# Fitting a minibinder to NADH-quinone oxidoreductase subunit C

The binder covers a surface of loops, strands and a short stretch of helix, where hydrophobic side chains lie among charged ones. This surface belongs to NADH-quinone oxidoreductase subunit C from *Methylobacillus flagellatus*.

Target sequence: MTRLEQLKQHLQDVFGNSITRLQECRNEVTIECQAPCLLEVANLLRDHKLLKFEQLIDLCGVDYADYGEGSWSGLRYATVYHFLSVSLNQRLRLRVFAPDDDFPVLPTVVDIWPVANWFERESFDLFGIMYEGHPDLRRLLTDYGFVGHPFRKDFPMIGNVEMRYDPERQRVVYQPVTIDPRNNVPRVIREEGFHHG

Starting 64-residue minibinder: SFEYLRFVFKSEEEFQEFKRLMEDGTLEELQNFLYRVFPGNDNYDITVREKAVRIFEKYQAEKR

Predicted complex (target, then binder):
């Protein structure tokens, strides 16, 4: 029995009906499960002695709206997880569809693989998939630190930099645009006699 | 049901008002609520507001 055949057998033995699809292509196994099963499946993938997927190598969102030149009729959004078991020298892909195309939500796996924190944030930024339980996606009043850039008192996203939303993807911004102009030059004049009329 | 969205709200009161607005509110009432609860211009607040309006419009269309 080949290594891949053994992995497929172990997946069937461990998960049974919790896996809704199992495919092999190009020496890689891909499984699917429904969103409500994700955390149970993920915990077993990491911890079960026949699986031992210690590393989440990658996590990416996918939008199937244009798949097959528009012939796709299933759910629109999914997250695809790429796992590695170093100890057993095996790989696995897991695909999980978000059940609502208008407000896609999946459970976070950050408590299982901490590296997922950054990956899920990126997937949220690119695809709008929400990850329930993710510590850094939700905004709280006390967590508005990103908008409280101390030296600007502007809200980076409103008015001026409030173009904010790039920062997220971009955040970038606090670039001293405001300083550039007129203000920058004269201020050094004499501190108080700065008159630029 | 809208239970899968409970985690988005900071309190049970906010979630219950959201559900009431989905059933009995107008779009204007929902938008006022969304800007009160999710007031920011960051990706999170914008995403939540936009998607909530989308599911509201879909839900209202299905009720009629």
């Amino acid at each position: 029995m080949t290594r891949l055949e053994q992995l497929k057998q172990h997946l069937q033995d461990v998960f049974g009906n919790s896996i809704t699809r199992l495919q092999e292509c190009r020496n890689e196994v891909t499984i699917e499960c429904q969103a409500p099963c994700l955390l149970e499946v993920a915990n077993l993938l990491r911890d079960h002695k026949l699986l031992k997927f210690e590393q989440l190598i990658d996590l990416c969102g996918v939008d199937y709206a244009d798949y097959g030149e528009g012939s796709w009729s299933g759910l629109r959004y999914a997250t695809v997880y790429h796992f590695l078991s170093v100890s057993l020298n095996q790989r696995l892909r897991l695909r999980v569809f978000a059940p609502d195309d208008d407000f896609p939500v999946l459970p976070t796996v950050v408590d299982i693989w901490p590296v997922a924190n950054w990956f899920e944030r990126e997937s949220f930024d690119l695809f709008g998939i929400m990850y329930e339980g993710h510590p850094d996606l939700r905004r709280l009043l006390t967590d508005y630190g990103f908008v409280g850039h101390p030296f600007r008192k502007d809200f980076p996203m409103i008015g001026n930099v409030e173009m904010r939303y790039d920062p997220e993807r971009q955040r970038v911004v606090y670039q001293p645009v405001t300083i550039d102009p007129r203000n920058n030059v004269p201020r050094v004049i004499r501190e108080e006699g700065f008159h630029h009329g | 049901s809208f239970e899968y969205l409970r985690f988005v709200f900071k309190s049970e009161e906010e979630f219950q008002e959201f559900k009431r607005l989905m059933e009995d509110g107008t779009l204007e009432e929902l938008q006022n609520f969304l800007y009160r609860v999710f007031p920011g211009n960051d990706n999170y607040d914008i995403t939540v507001r936009e998607k909530a309006v989308r599911i509201f419009e879909k839900y209202q269309a299905e009720k009629r």

Binder helices 1 and 4 face a patch that includes target F103, F124 and M130, along with the acidic D100, D102 and D125. All structures and outcomes here are computed, not measured. Each step mutates the binder and is compared with the parent sequence, the best design so far.

## Step 1

Would T47V/I55L help or hurt the interaction with the target?

Prediction: Help. Both helix 4 positions keep their partners, with 47 against target F124 and 55 against target D102 and F103. The binder shifts, so its V48 reaches target M130 and its R54 forms a salt bridge with target D102, although its Y4 loses a hydrogen bond. Replacing threonine's hydroxyl with a methyl may suit the aromatic neighbour, but neither mutation is tested alone. Both are carried forward.

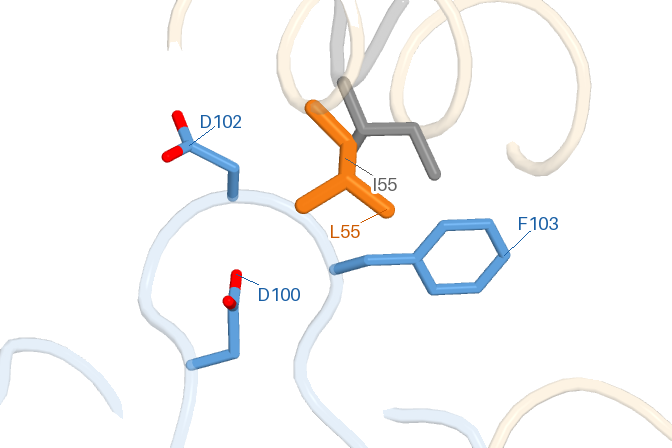
I55L beside target D100, D102 and F103, with the old side chain gray, the new one orange and target residues blue. In every panel, a dashed line is a polar contact in that particular model; only those that persist from model to model count as bonds in the text.

## Step 2

How would Y44D change the interaction?

Prediction: It would weaken it greatly. Binder Y44, on helix 4, lies against target F124, M130, L137 and R138. With aspartate there, no reliable binding arrangement emerges. A short, charged side chain probably cannot replace the ring on this largely hydrophobic patch.

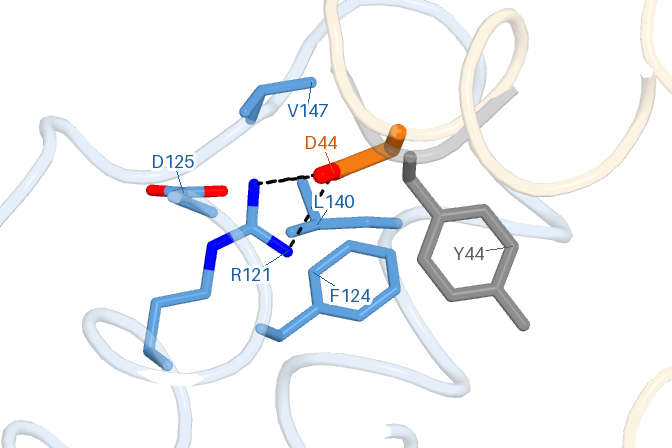
Y44D with target R121, F124, D125 and L140, the old binder overlaid on the new pose.

## Step 3

Compared with the parent sequence, is N43Y/D45Y/V47W expected to bind better?

Prediction: No, binding declines sharply. In the parent's helix 4, N43 hydrogen-bonds to target D125, D45 pairs with target R138, and V47 touches target F124. The mutant cannot be placed with confidence. Three large rings may crowd the interface while displacing polar contacts.

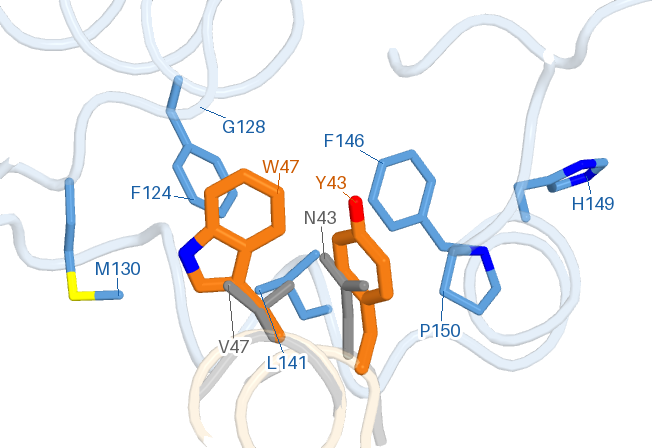
N43Y/V47W with target F124, G128 and M130, the old binder overlaid on the new pose.

## Step 4

Is the effect of N43R/V47Y on predicted affinity positive, negative or null?

Prediction: Strongly negative. The parent's contacts from these positions to target D125 and F124 give way to an uncertain pose. Arginine is chemically compatible with a nearby aspartate, whereas tyrosine may be too large for valine's place, but this step alone cannot separate their effects.

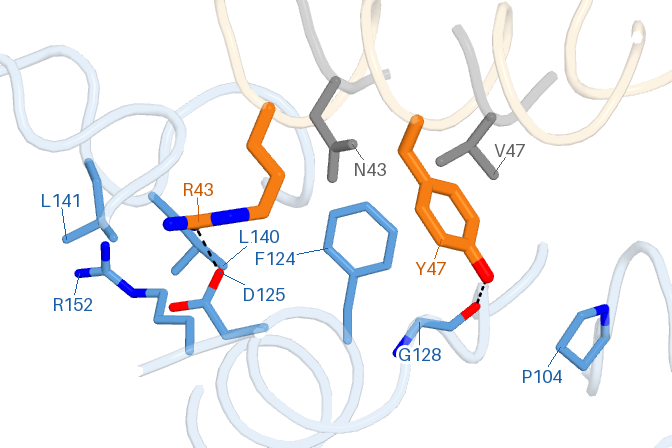
N43R/V47Y near target F124, D125 and G128.

## Step 5

Gain, loss or no change from K51S/E62K?

Prediction: A large loss. On binder helix 4, K51 rests against target F103, P104 and G128, while E62 has no lasting partner. The mutant finds no dependable placement. Losing lysine's long hydrocarbon stem could explain this, though the charge reversal may also matter.

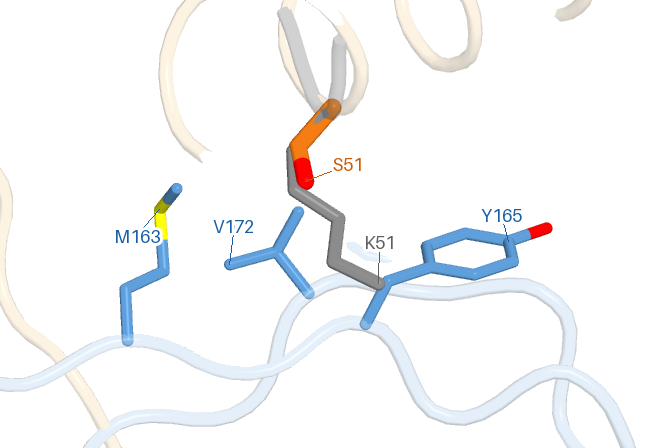
K51S with target M163, Y165 and V172, the old binder overlaid on the new pose.

## Step 6

Would R54Y help or hurt the interaction?

Prediction: Hurt, considerably. Binder R54, on helix 4, forms a salt bridge with target D102 despite lying near the positive target R76. Tyrosine leaves the pose unresolved, suggesting that the attraction is worth more than relief from the repulsion.

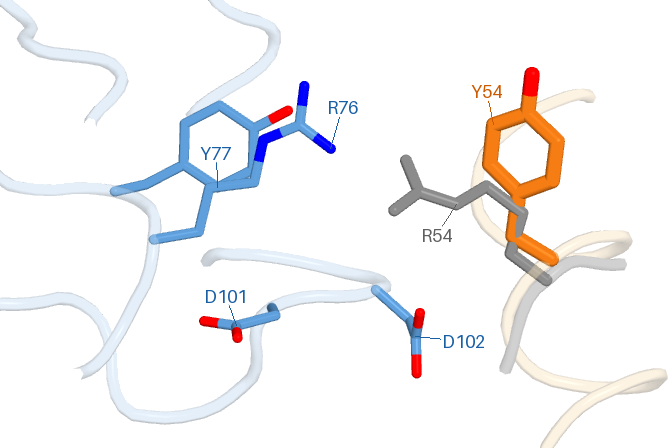
R54Y near target R76, Y77, D101 and D102.

## Step 7

How would F7Y/K51M change the interaction?

Prediction: It likely wouldn't change it. Binder F7, on helix 1, touches target V105, M130 and E132. In a shifted pose, Y7 instead meets target A35, P36 and P99 and hydrogen-bonds to the V105 backbone. Binder M51 retains target F103 and P104 and trades G128 for M130. Elsewhere, binder Y4 gains a hydrogen bond and N43 loses one. The exchanges appear to balance, and the parent sequence stays.

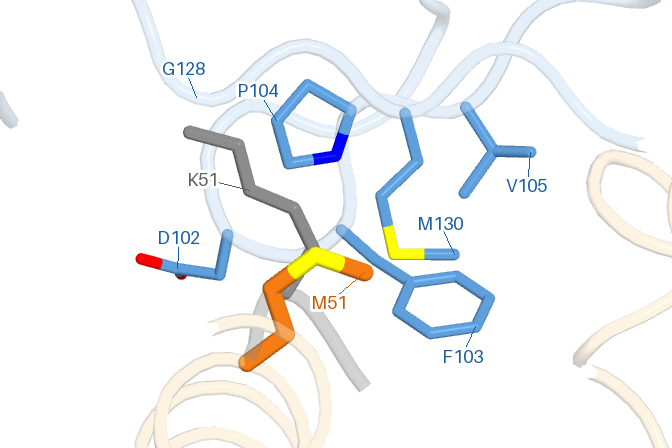
K51M with target F103, P104, G128 and M130, the old binder overlaid on the new pose.

## Step 8

Does N43R improve modelled binding over the parent sequence?

Prediction: Yes, binding improves. Binder N43 already hydrogen-bonds to target D125, but arginine bonds to that residue's backbone and also lies against it. Its extra reach probably helps, and its charge may suit the acidic surroundings, though no salt bridge appears. This implicates V47Y in the loss at step 4. N43R is carried forward.

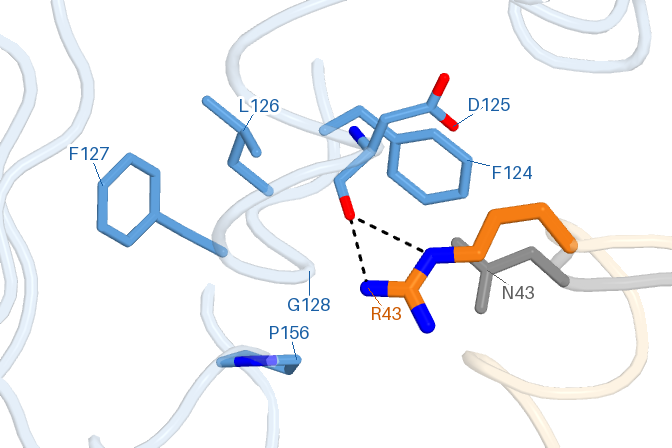
N43R near target F124, D125, L126 and G128.

## Step 9

Is the effect of F7Y/V48M on computed affinity positive, negative or null?

Prediction: Negative, by a wide margin. Binder F7 sits against target V105, M130 and E132, while V48, on helix 4, only grazes target F103 and M130. The mutant has no trustworthy pose. A light contact may not mean there is room for methionine, but tyrosine's added hydroxyl could also be responsible.

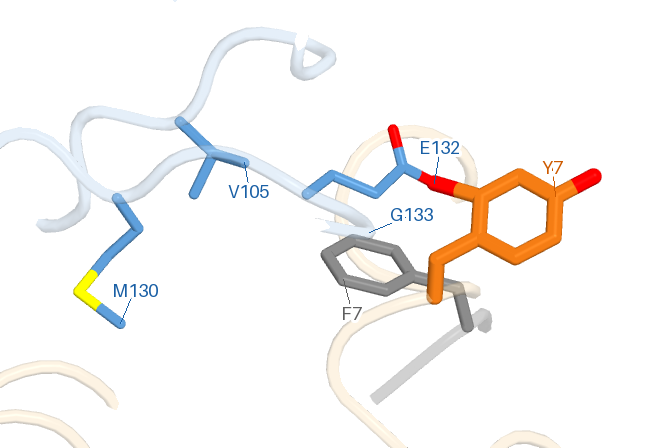
F7Y near target V105, M130, E132 and G133.

## Step 10

Gain, loss or no change from V8A/K51S?

Prediction: Probably a loss. Binder V8, on helix 1, brushes target F103 and M130, whereas A8 only skims target R138 in a shifted pose. Binder K51 contacts target D102, F103, P104 and G128, of which serine keeps just F103. Binder Y44 also leaves target F124. Shrinking both side chains may loosen the fit, despite a new salt bridge from binder E28 to target R169.

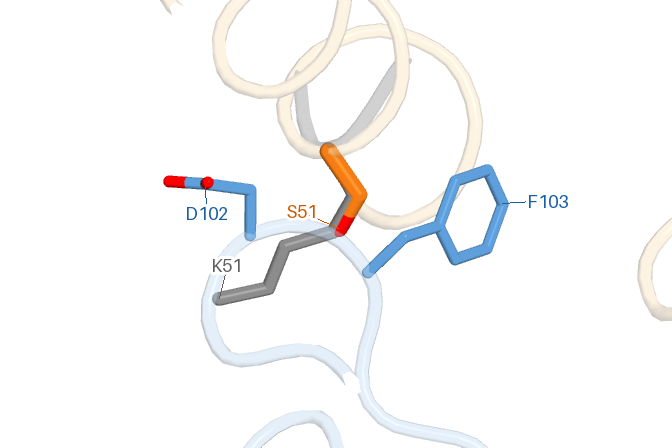
K51S with target D102 and F103, the old binder overlaid on the new pose.

## Step 11

Would K51S alone help or hurt the interaction?

Prediction: Hurt, severely. Without lysine lying along target D102, F103, P104 and G128, the binder has no convincing placement. In this parent sequence, serine seems too small to fill the space.

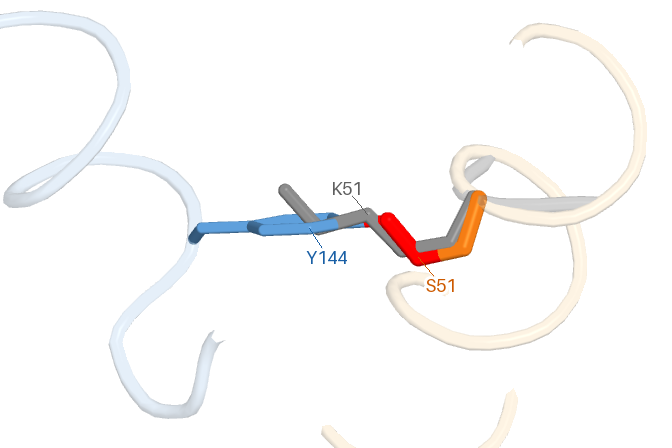
K51S with target Y144, the old binder overlaid on the new pose.

## Step 12

How would K51H/Y59H change the interaction?

Prediction: It would weaken it. Of lysine's partners, binder H51 keeps only target F103. Position 59, further along helix 4, has no stable target contact before or after. The binder moves, and its V47 loses target F124. A rigid ring may follow this surface less well than flexible lysine, though Y59H could contribute.

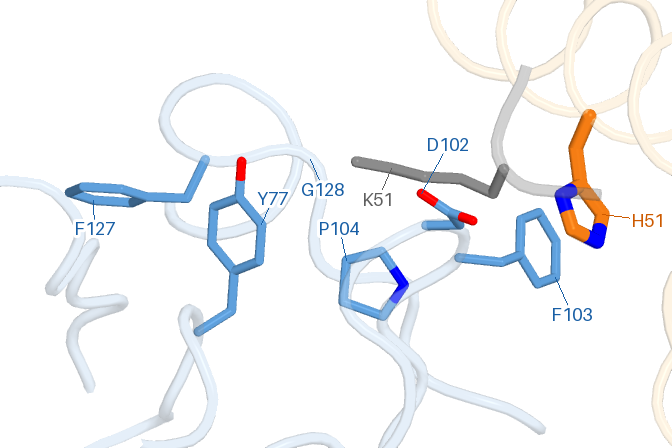
K51H near target D102, F103, P104 and G128.

## Step 13

Is D24E/K51S expected to bind better than the parent sequence?

Prediction: No, binding falls steeply. Binder D24, on helix 2, has no persistent target contact, while K51 lies along the loop around target F103. The mutant's pose is uncertain, as with K51S alone, so lengthening the acidic side chain apparently offers no compensation.

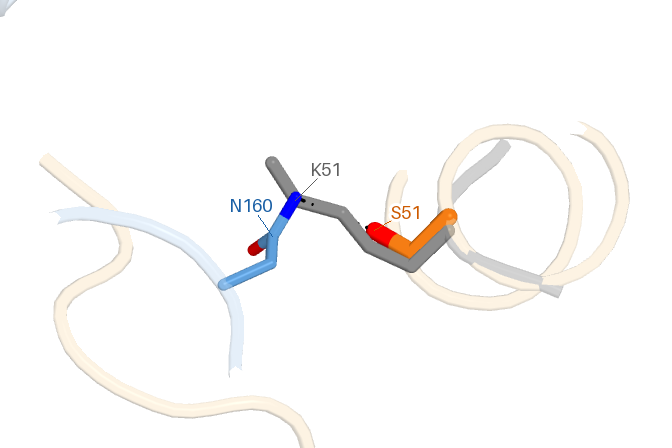
K51S with target N160, the old binder overlaid on the new pose.

## Step 14

Is the effect of V8L/T26D/K51S on predicted affinity positive, negative or null?

Prediction: Strongly positive. Binder L8 settles against target F103, which valine only brushed. Binder S51 keeps just that phenylalanine among lysine's partners, and binder R54 gains a hydrogen bond to the backbone of target D102. Position 26, in a binder loop, has no steady partner in either form.

Since K51S alone is damaging, V8L, T26D or both must account for the turnaround. Leucine may supply packing that serine gives up, while the contacts do not explain any effect of T26D. All three are carried forward.

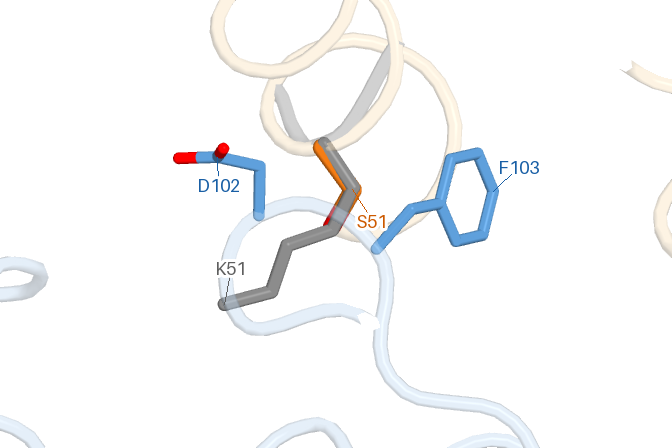
K51S with target D102 and F103, the old binder overlaid on the new pose.

## Step 15

Gain, loss or no change from Y4L/L55V?

Prediction: A large loss. Binder Y4, on helix 1, hydrogen-bonds to the backbone of target F103 and touches target V105. Leucine does neither. Binder V55 keeps target F103 but loses D102, and as the pose shifts, binder K58 loses its salt bridge to target D100. Both the missing hydroxyl and the shorter reach may matter, and the parent sequence stays.

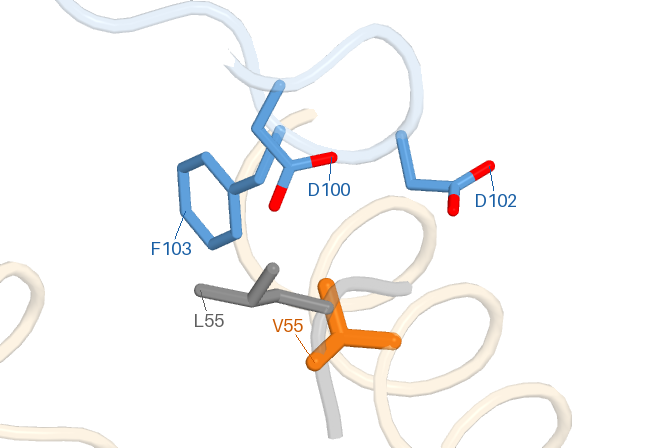
L55V near target D100, D102 and F103.

## What does this target want from a binder?

The best design carries V8L/T26D/N43R/T47V/K51S/I55L. It is predicted to bind far better than the start, with a confidently modelled interface.

Final sequence: SFEYLRFLFKSEEEFQEFKRLMEDGDLEELQNFLYRVFPGNDRYDIVVRESAVRLFEKYQAEKR

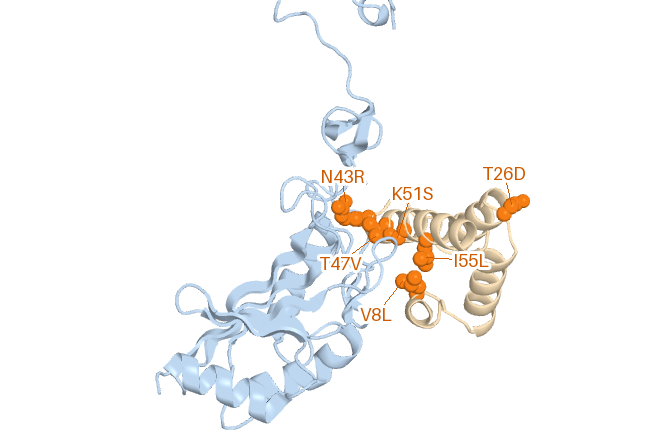
The final complex, with the target pale blue, the binder pale orange and side chains that differ from the start as orange spheres.

The predictions favor hydrophobic cover for two target phenylalanines. Binder L5, L8, A52 and L55 surround target F103 together with S51, while binder Y44 and V47 cover target F124. Binder F7, Y44 and V48 extend this packing over target M130. Position 44 appears to need a large ring and position 47 a compact side chain. At 51, lysine is favored over serine except in the company of V8L/T26D.

Around this core, the predictions favor long side chains that make polar contacts. Binder Y4 hydrogen-bonds to the backbone of target F103, binder R43 and R54 reach the backbones of target D125 and D102, and binder K58 forms salt bridges with target D100 and D102.

In the binder, they argue against aspartate at 44, aromatic bulk at 47 and tyrosine at 54, and against the pairs F7Y/V48M, K51H/Y59H and Y4L/L55V.